Researcher: The target is the thiamine biosynthesis protein ThiS from an unclassified Saccharospirillum: MALFVNGEVVQLDSGTTLAALMNERYGERDNMAVALNRMVVPRADWARTELNQADRLDVFHAVAGG

The starting design is an antibody Fv, numbered sequentially along each chain: VH: QVQLQESGPGLVKPSETLSLTCTVSGGSISSGSYYWGWIRQPPGKGLEWIGSIYYDGSTYYNPSLKSRVTISVDTSKNQFSLKMNSMTAADTAVYYCARKPSGADFDPPAGLSQAFDYWGQGTLVTVSS VL: QSALTQPPSVSGAPGQRVAISCTGSSANNGGKGYFHWYQQLPRTAPKLLIYGDEERPSGVPDRFSGSQSGTSASLVITGLQPEDEADYFCQSVDFSLAAWVFGTGTKVTVL

Predicted complex (target, then binder):
Amino acid sequence: MALFVNGEVVQLDSGTTLAALMNERYGERDNMAVALNRMVVPRADWARTELNQADRLDVFHAVAGG
Amino acid sequence: QVQLQESGPGLVKPSETLSLTCTVSGGSISSGSYYWGWIRQPPGKGLEWIGSIYYDGSTYYNPSLKSRVTISVDTSKNQFSLKMNSMTAADTAVYYCARKPSGADFDPPAGLSQAFDYWGQGTLVTVSS
Amino acid sequence: QSALTQPPSVSGAPGQRVAISCTGSSANNGGKGYFHWYQQLPRTAPKLLIYGDEERPSGVPDRFSGSQSGTSASLVITGLQPEDEADYFCQSVDFSLAAWVFGTGTKVTVL
Repeated sequence: MALFVNGEVVQLDSGTTLAALMNERYGERDNMAVALNRMVVPRADWARTELNQADRLDVFHAVAGG
Repeated sequence: QVQLQESGPGLVKPSETLSLTCTVSGGSISSGSYYWGWIRQPPGKGLEWIGSIYYDGSTYYNPSLKSRVTISVDTSKNQFSLKMNSMTAADTAVYYCARKPSGADFDPPAGLSQAFDYWGQGTLVTVSS
Repeated sequence: QSALTQPPSVSGAPGQRVAISCTGSSANNGGKGYFHWYQQLPRTAPKLLIYGDEERPSGVPDRFSGSQSGTSASLVITGLQPEDEADYFCQSVDFSLAAWVFGTGTKVTVL
């Protein structure tokens, strides 16, 4: 199954949490913000947030990175 | 007006690696507004998405091809590239590079972030011994 | 690997209406994904014709229209003209393949 990350299609395994996906794709970056289906998910909630097929993730760099 | 141009060898021997480059002009590849994709078309047949790359180097691959495909970007040259290992006769196709708008904003245009809005002219790659 | 199914060919006389179907076999994209359409003139690259089920990019005539019903989509060409003779491909997401997928293609012949 799959979801969308900033509009691109990404493969999703059943039972994947937001924390797991963020770690796999972005690693241990501290300045990331995420909206799931247009609703911001605080970092403290990532580990308990389950992802589903066709979910929309919008991932932001919360601090100007350079 | 943005333009995309594929370059690379037109002939590849079986089992060897294909290497193609797409040069972007009339626009910048280093923008977060776009994904940059590779799509192929066997002669007389349909289209197959190979993969996409974002300017930060993040890659997205068709799972059916992922094991033998590498896409890379060189923002200093305004280019992105495709490598495909272990070529066979079944890989003979016209290879296109293409641009797809990013859905990084909260309100992307309706479905446009799923469509390839500009394409290169294509380059035929033949796999023959 | 699954594909979006299209009729291999359709034909019509100048001025007439033709319709091209695009049928998914494994995708559930009715509220979460869209259908897109491309025109490919002979020996040229595909050109985006319709995106987001029904939206026309600037420069595409209004005789081209798109629609969607569940896992299927339709492209309609009214007022068919000789320059419309081309191959047409639909595109959507396939959630089981985790990939962008294209239709099998339809050749439009103007009689």

How does it sit?

Modeller: All structures and binding effects here are computed, with no binder made or measured. The antibody lies along the target's N-terminal strands. Heavy-chain Ser52 and Lys100 and light-chain Trp100 make polar contacts with target Glu8, while light-chain Val93, Phe95 and Trp100 cover target Phe4. From here on, residues without a chain label are the target's.

Researcher: What happens with heavy-chain Tyr35Arg and Thr59Ile?

Modeller: The tyrosine hydrogen-bonds to the Val5 and Asn6 backbones and rests on Glu8; the threonine's backbone bonds to Arg25. This candidate is predicted to impair binding. Isoleucine keeps the Arg25 bond, but arginine holds only Asn6, suggesting the ring is missed.

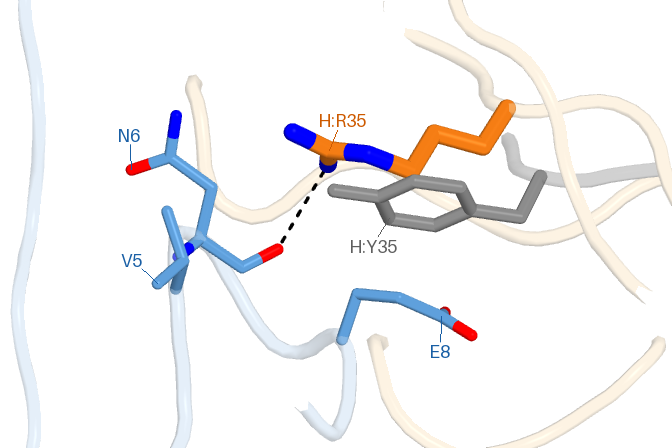
Heavy-chain Tyr35Arg, with the old side chain gray, the new orange, and target Val5, Asn6 and Glu8 blue. In every panel, a dashed line is a polar contact in that particular model; a bond that most other predictions lack is treated as absent in the text.

Researcher: And heavy-chain Tyr35Glu with Ser113Arg?

Modeller: This replaces the same tyrosine and a serine grazing Gly7. Binding is predicted to be severely impaired, and no reliable pose emerges. A negative charge near Glu8 may contribute.

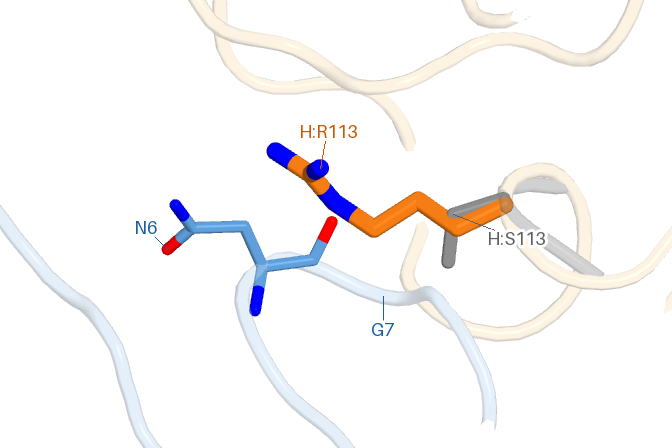
Heavy-chain Ser113Arg near Asn6 and Gly7, overlaid on the earlier pose.

Researcher: What about heavy-chain Asp107Gly with light-chain Ser96Pro?

Modeller: The aspartate forms a salt bridge with Arg38, and the serine brushes Met1. Together the replacements are predicted to impair binding greatly. Neither new residue holds a contact. Losing the charge pair may matter, as may altered loop flexibility.

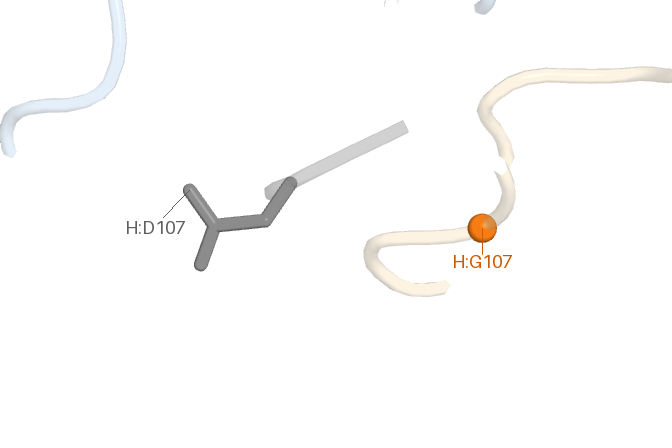
Heavy-chain Asp107Gly, with the old binder overlaid on the new pose.

Researcher: Heavy-chain Tyr60Leu with light-chain Ser96Ala?

Modeller: This tyrosine lies against Glu8, Val10 and Arg25, while the serine only skims Met1. A large impairment of binding is predicted. The pose is uncertain, perhaps because leucine cannot match the ring's broad face.

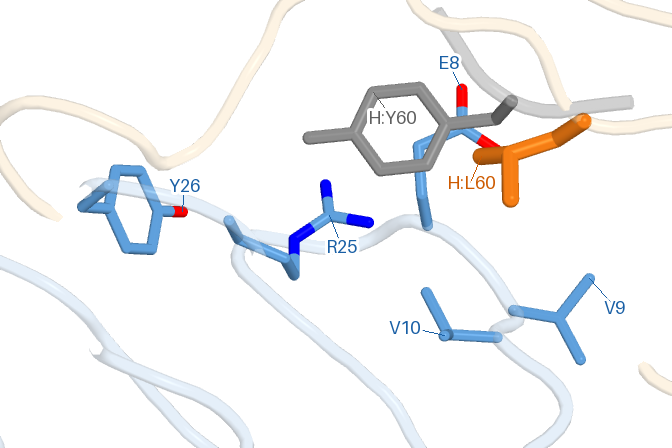
Heavy-chain Tyr60Leu beside Glu8, Val10 and Arg25.

Researcher: How about heavy-chain Tyr60Ser with light-chain Ala98Phe?

Modeller: That ring goes again, along with an alanine touching Gln11. The candidate is predicted to impair binding sharply and has no dependable pose. Serine could leave a gap, and phenylalanine could crowd Gln11.

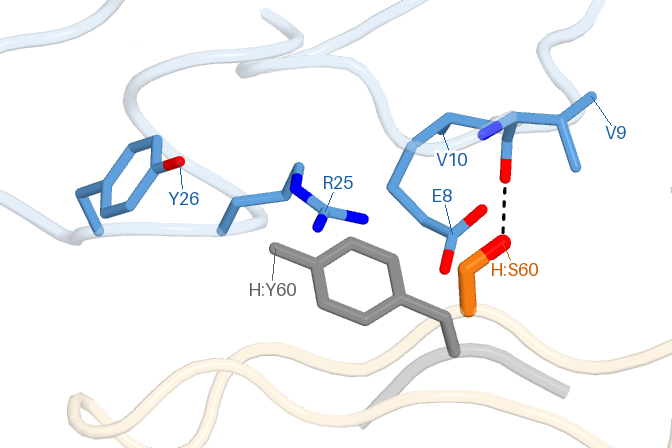
Heavy-chain Tyr60Ser beside Glu8, Val10 and Arg25.

Researcher: And light-chain Phe95Asn with Ala98Pro?

Modeller: The phenylalanine contacts Ala2, Phe4, Gln53 and Ala54 and pairs its backbone with Ala2; the alanine meets Gln11. Predicted binding is heavily impaired, with no clear placement. Asparagine offers less nonpolar surface and proline restricts the backbone, so either may be responsible.

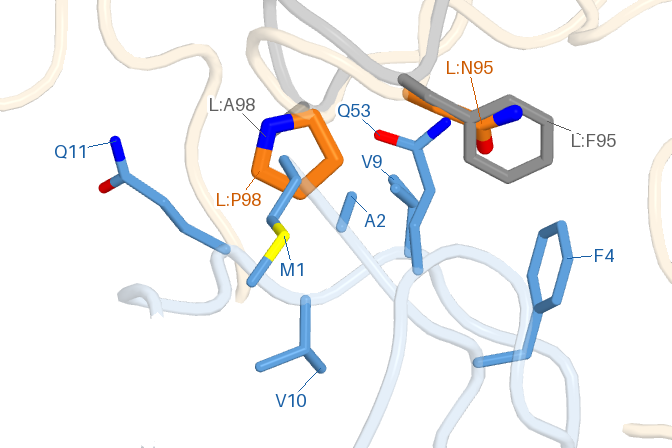
Light-chain Phe95Asn and Ala98Pro near Ala2, Phe4 and Gln11, overlaid on the earlier pose.

Researcher: What if heavy-chain Tyr60Leu comes with heavy-chain Ser102Ala?

Modeller: The tyrosine spans Glu8, Val10 and Arg25, and the serine grazes Asn6. This is predicted to impair binding greatly, leaving the pose unresolved. Leucine has now fared poorly with different partners, making it the likelier cause.

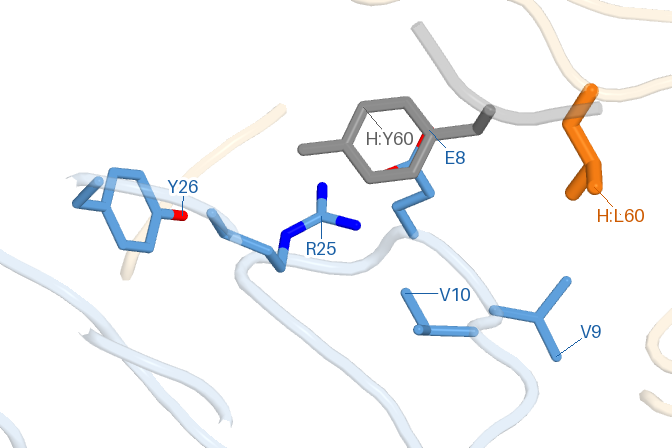
Heavy-chain Tyr60Leu among Glu8, Val10, Arg25 and Tyr26.

Researcher: Heavy-chain Tyr60Phe with Gly103Gln?

Modeller: Alongside that tyrosine, this changes a glycine whose backbone bonds to that of Asn6. The pair is predicted to improve binding and becomes the baseline. Phenylalanine keeps the ring's contacts, so the hydroxyl seems dispensable. Glutamine retains the backbone bond, lies against Asn6 and Gly7, and hydrogen-bonds to the Gly7 backbone. Heavy-chain Asp107 gains a salt bridge to Arg56, though its neighbours lose some contacts. A fuller grip on the Asn6 turn may explain the gain, but neither replacement is isolated.

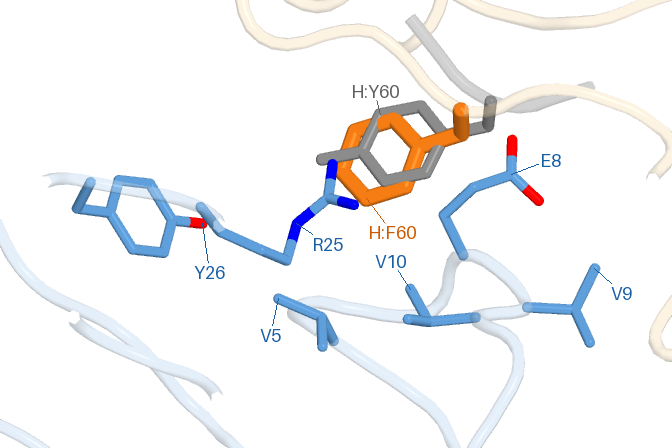
Heavy-chain Tyr60Phe beside Glu8, Val10 and Arg25.

Researcher: From there, heavy-chain Ala104Phe with light-chain Val93Tyr?

Modeller: The alanine sits against Asn6, the valine against Phe4. The prediction is severely impaired binding, without a trustworthy pose. One or both sites probably lack room for a ring.

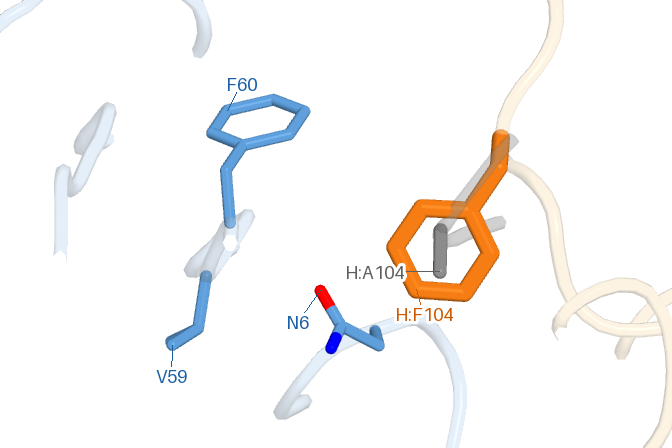
Heavy-chain Ala104Phe near Asn6, Val59 and Phe60, overlaid on the earlier pose.

Researcher: What about heavy-chain Ser102Asn with light-chain Phe95Tyr?

Modeller: The serine now bonds to the Asn6 backbone, and the phenylalanine covers Ala2, Phe4, Gln53 and Ala54. Predicted binding is essentially unchanged, so the baseline stays. Asparagine only brushes Asn6, while tyrosine preserves the packing and makes a backbone bond with Met1. Either ring appears to fit.

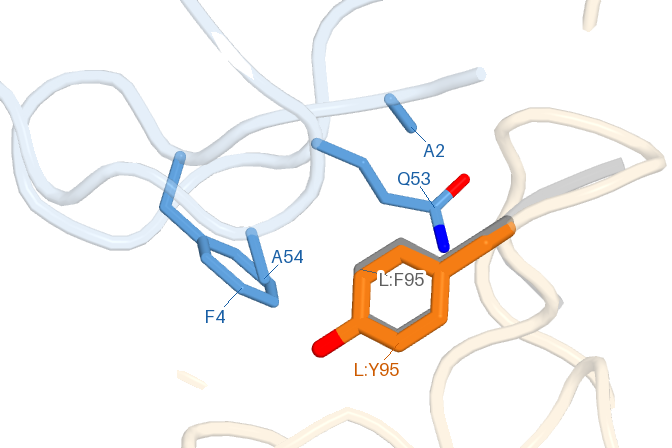
Light-chain Phe95Tyr with Ala2, Phe4, Gln53 and Ala54.

Researcher: And heavy-chain Phe60Tyr with light-chain Ala98Pro?

Modeller: The phenylalanine meets Glu8, Val10 and Arg25; the alanine meets Gln11. These replacements are predicted to impair binding strongly, and no pose is convincing. Tyrosine fits in the starting design, so suspicion falls on proline distorting its loop.

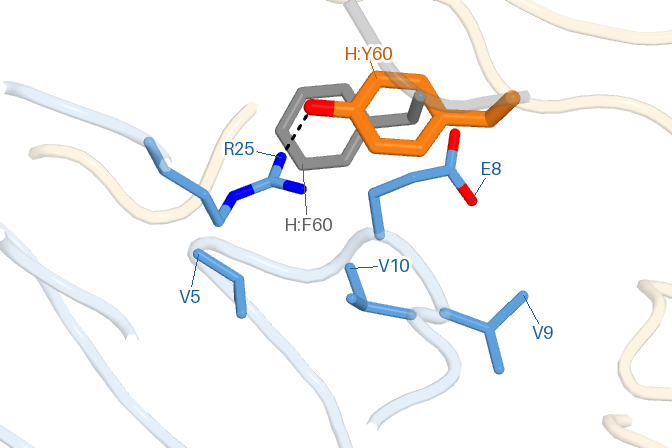
Heavy-chain Phe60Tyr beside Glu8, Val10 and Arg25.

Researcher: Heavy-chain Tyr35Trp with light-chain Ala99Thr?

Modeller: The tyrosine bonds to the Val5 and Asn6 backbones and rests on Asn6 and Glu8; the alanine skims Val9. Binding is predicted to improve, making this the baseline. Tryptophan keeps all but the Val5 bond, and threonine still just grazes Val9. Heavy-chain Trp49, Tyr54 and Asp56 gain contacts with target Glu8, Asn6 and His61 respectively, while heavy-chain Thr59 loses its Arg25 bond. The larger ring may settle its neighbours against the target, though threonine could contribute.

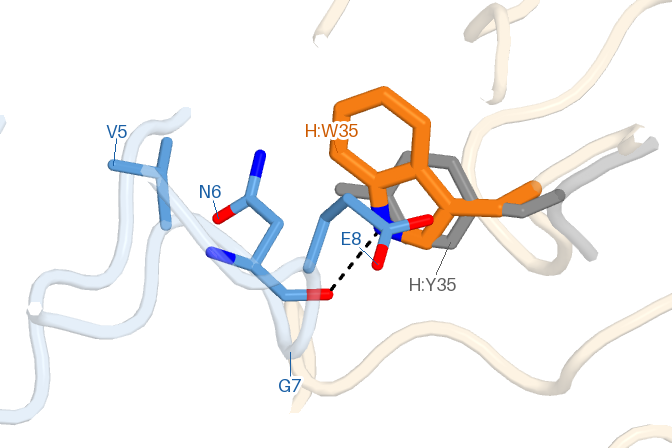
Heavy-chain Tyr35Trp with Val5, Asn6, Gly7 and Glu8.

Researcher: How do light-chain Phe95Ala and Trp100Thr fare?

Modeller: Both rings cover Phe4, and the tryptophan also touches Val9 and hydrogen-bonds to Glu8. Replacing them is predicted to impair binding greatly. The antibody adopts a different pose, with alanine against Phe4 and Ala54 and threonine making no lasting contact. The rings likely anchor the light chain.

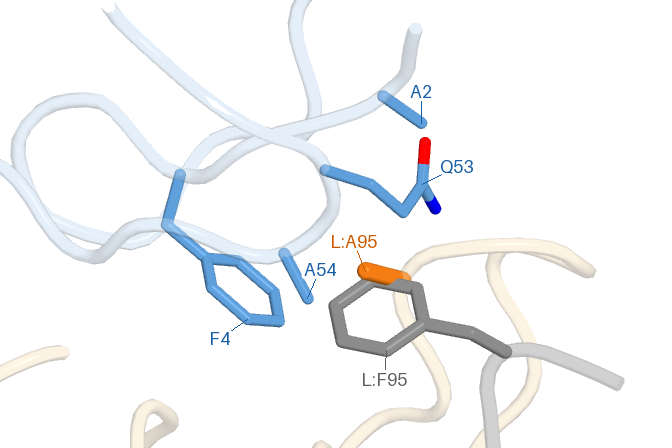
Light-chain Phe95Ala near Ala2, Phe4, Gln53 and Ala54, with the old binder overlaid on the new pose.

Researcher: Heavy-chain Asp105Gln with light-chain Lys32Leu?

Modeller: The aspartate has no stable contact, while the lysine leans on Ala54. Impaired binding is predicted. The glutamine's backbone bonds to Arg56, but leucine loses Ala54 and heavy-chain Asp56 no longer packs against His61. Those losses may outweigh the new bond.

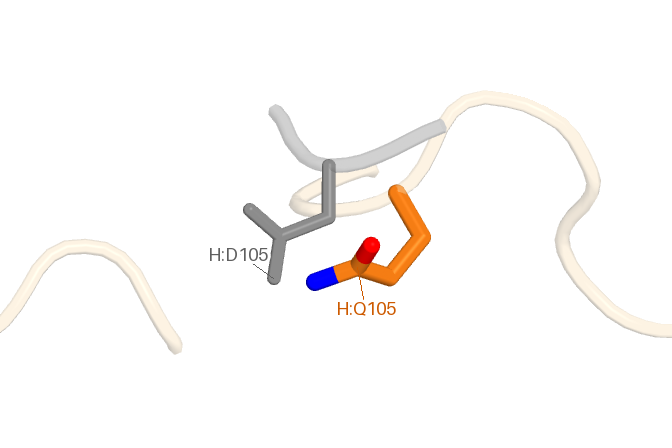
Heavy-chain Asp105Gln in close-up.

Researcher: What about heavy-chain Asp56Asn with Ser113Gly?

Modeller: The aspartate touches and hydrogen-bonds to His61; the serine brushes Gly7. This candidate is predicted to impair binding severely. The pose shifts, leaving asparagine grazing Tyr26 and glycine still just reaching Gly7. His61 may prefer a carboxylate partner, or glycine may loosen its loop.

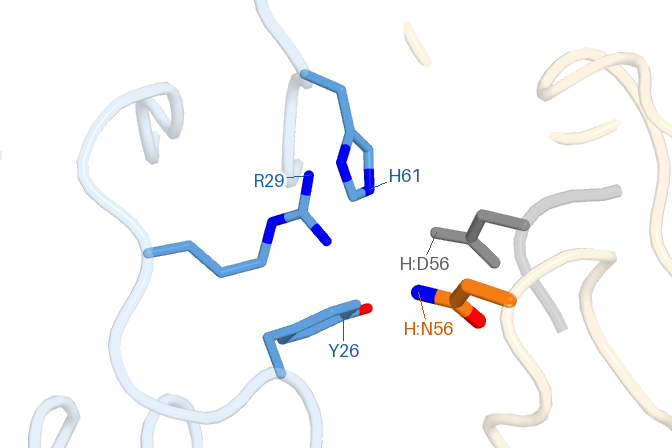
Heavy-chain Asp56Asn with Tyr26, Arg29 and His61.

Researcher: And heavy-chain Asp107Trp with light-chain Ala98Phe?

Modeller: The aspartate bridges Arg38 and Arg56, and the alanine touches Gln11. Predicted binding is greatly impaired, with no settled pose. Tryptophan cannot form those salt bridges, and bulk beside Gln11 may add to the cost.

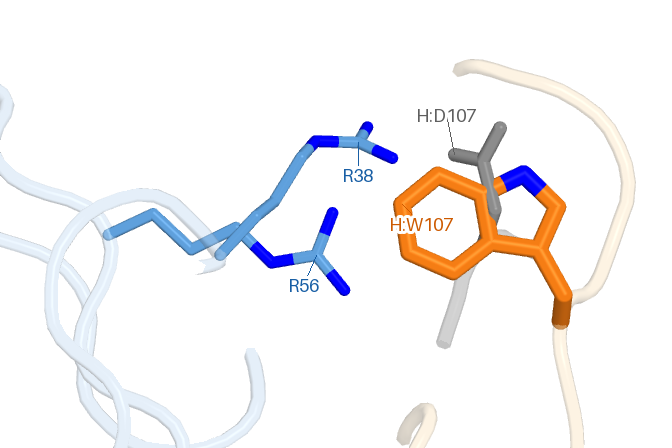
Heavy-chain Asp107Trp near Arg38 and Arg56, overlaid on the earlier pose.

Researcher: Heavy-chain Trp35Tyr with light-chain Trp100Gln?

Modeller: The heavy-chain tryptophan holds Asn6 and Glu8; the light-chain one holds Phe4, Glu8 and Val9. The pair is predicted to impair binding sharply, and the placement is uncertain. Since earlier baselines accommodate the tyrosine, losing the light-chain ring probably matters more.

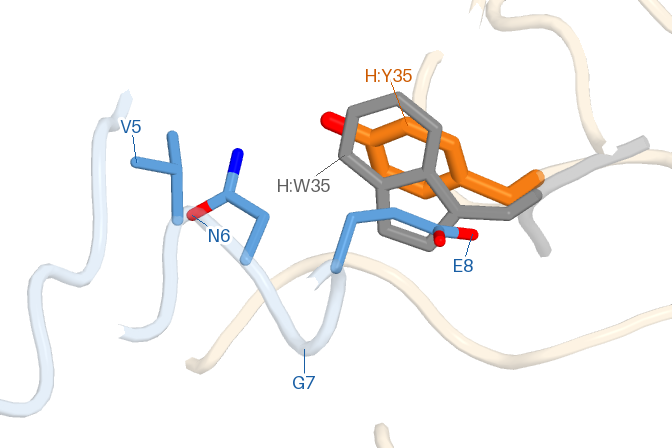
Heavy-chain Trp35Tyr with Val5, Asn6, Gly7 and Glu8.

Researcher: Which design is best overall?

Modeller: The one carrying heavy-chain Tyr35Trp, Tyr60Phe and Gly103Gln with light-chain Ala99Thr. Its interface is confidently modelled, and it is predicted to improve binding greatly over the start. Its sequence is: VH: QVQLQESGPGLVKPSETLSLTCTVSGGSISSGSYWWGWIRQPPGKGLEWIGSIYYDGSTFYNPSLKSRVTISVDTSKNQFSLKMNSMTAADTAVYYCARKPSQADFDPPAGLSQAFDYWGQGTLVTVSS VL: QSALTQPPSVSGAPGQRVAISCTGSSANNGGKGYFHWYQQLPRTAPKLLIYGDEERPSGVPDRFSGSQSGTSASLVITGLQPEDEADYFCQSVDFSLATWVFGTGTKVTVL

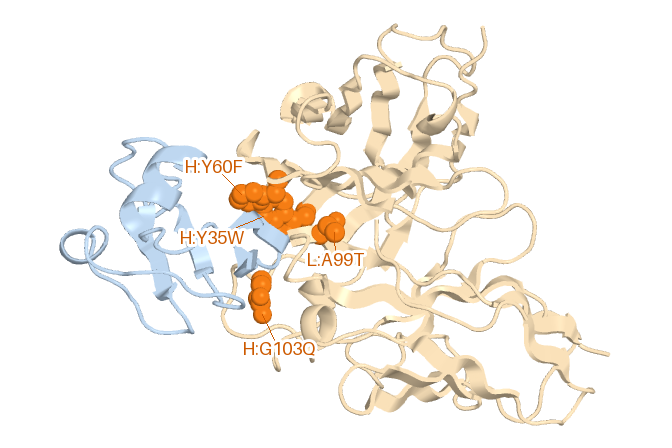
The final complex, with the target pale blue, the binder pale orange and the changed side chains as orange spheres.

Researcher: So what does this target want from a binder?

Modeller: The predictions favor aromatic cover over its N-terminal strands: tryptophan at heavy-chain 35 and light-chain 100, phenylalanine at heavy-chain 60, and phenylalanine or tyrosine at light-chain 95. The favored design adds polar partners, with heavy-chain Ser52 and Lys100 at target Glu8, heavy-chain Gln103 along the Asn6 turn, and aspartates at heavy-chain 56 and 107 facing His61 and the Arg38–Arg56 pair respectively.

Because the replacements come in pairs, individual preferences remain inferences. Still, the predictions argue against removing those rings or aspartates, putting charge at heavy-chain 35, placing proline or phenylalanine at light-chain 98, or adding rings at heavy-chain 104 and light-chain 93 together.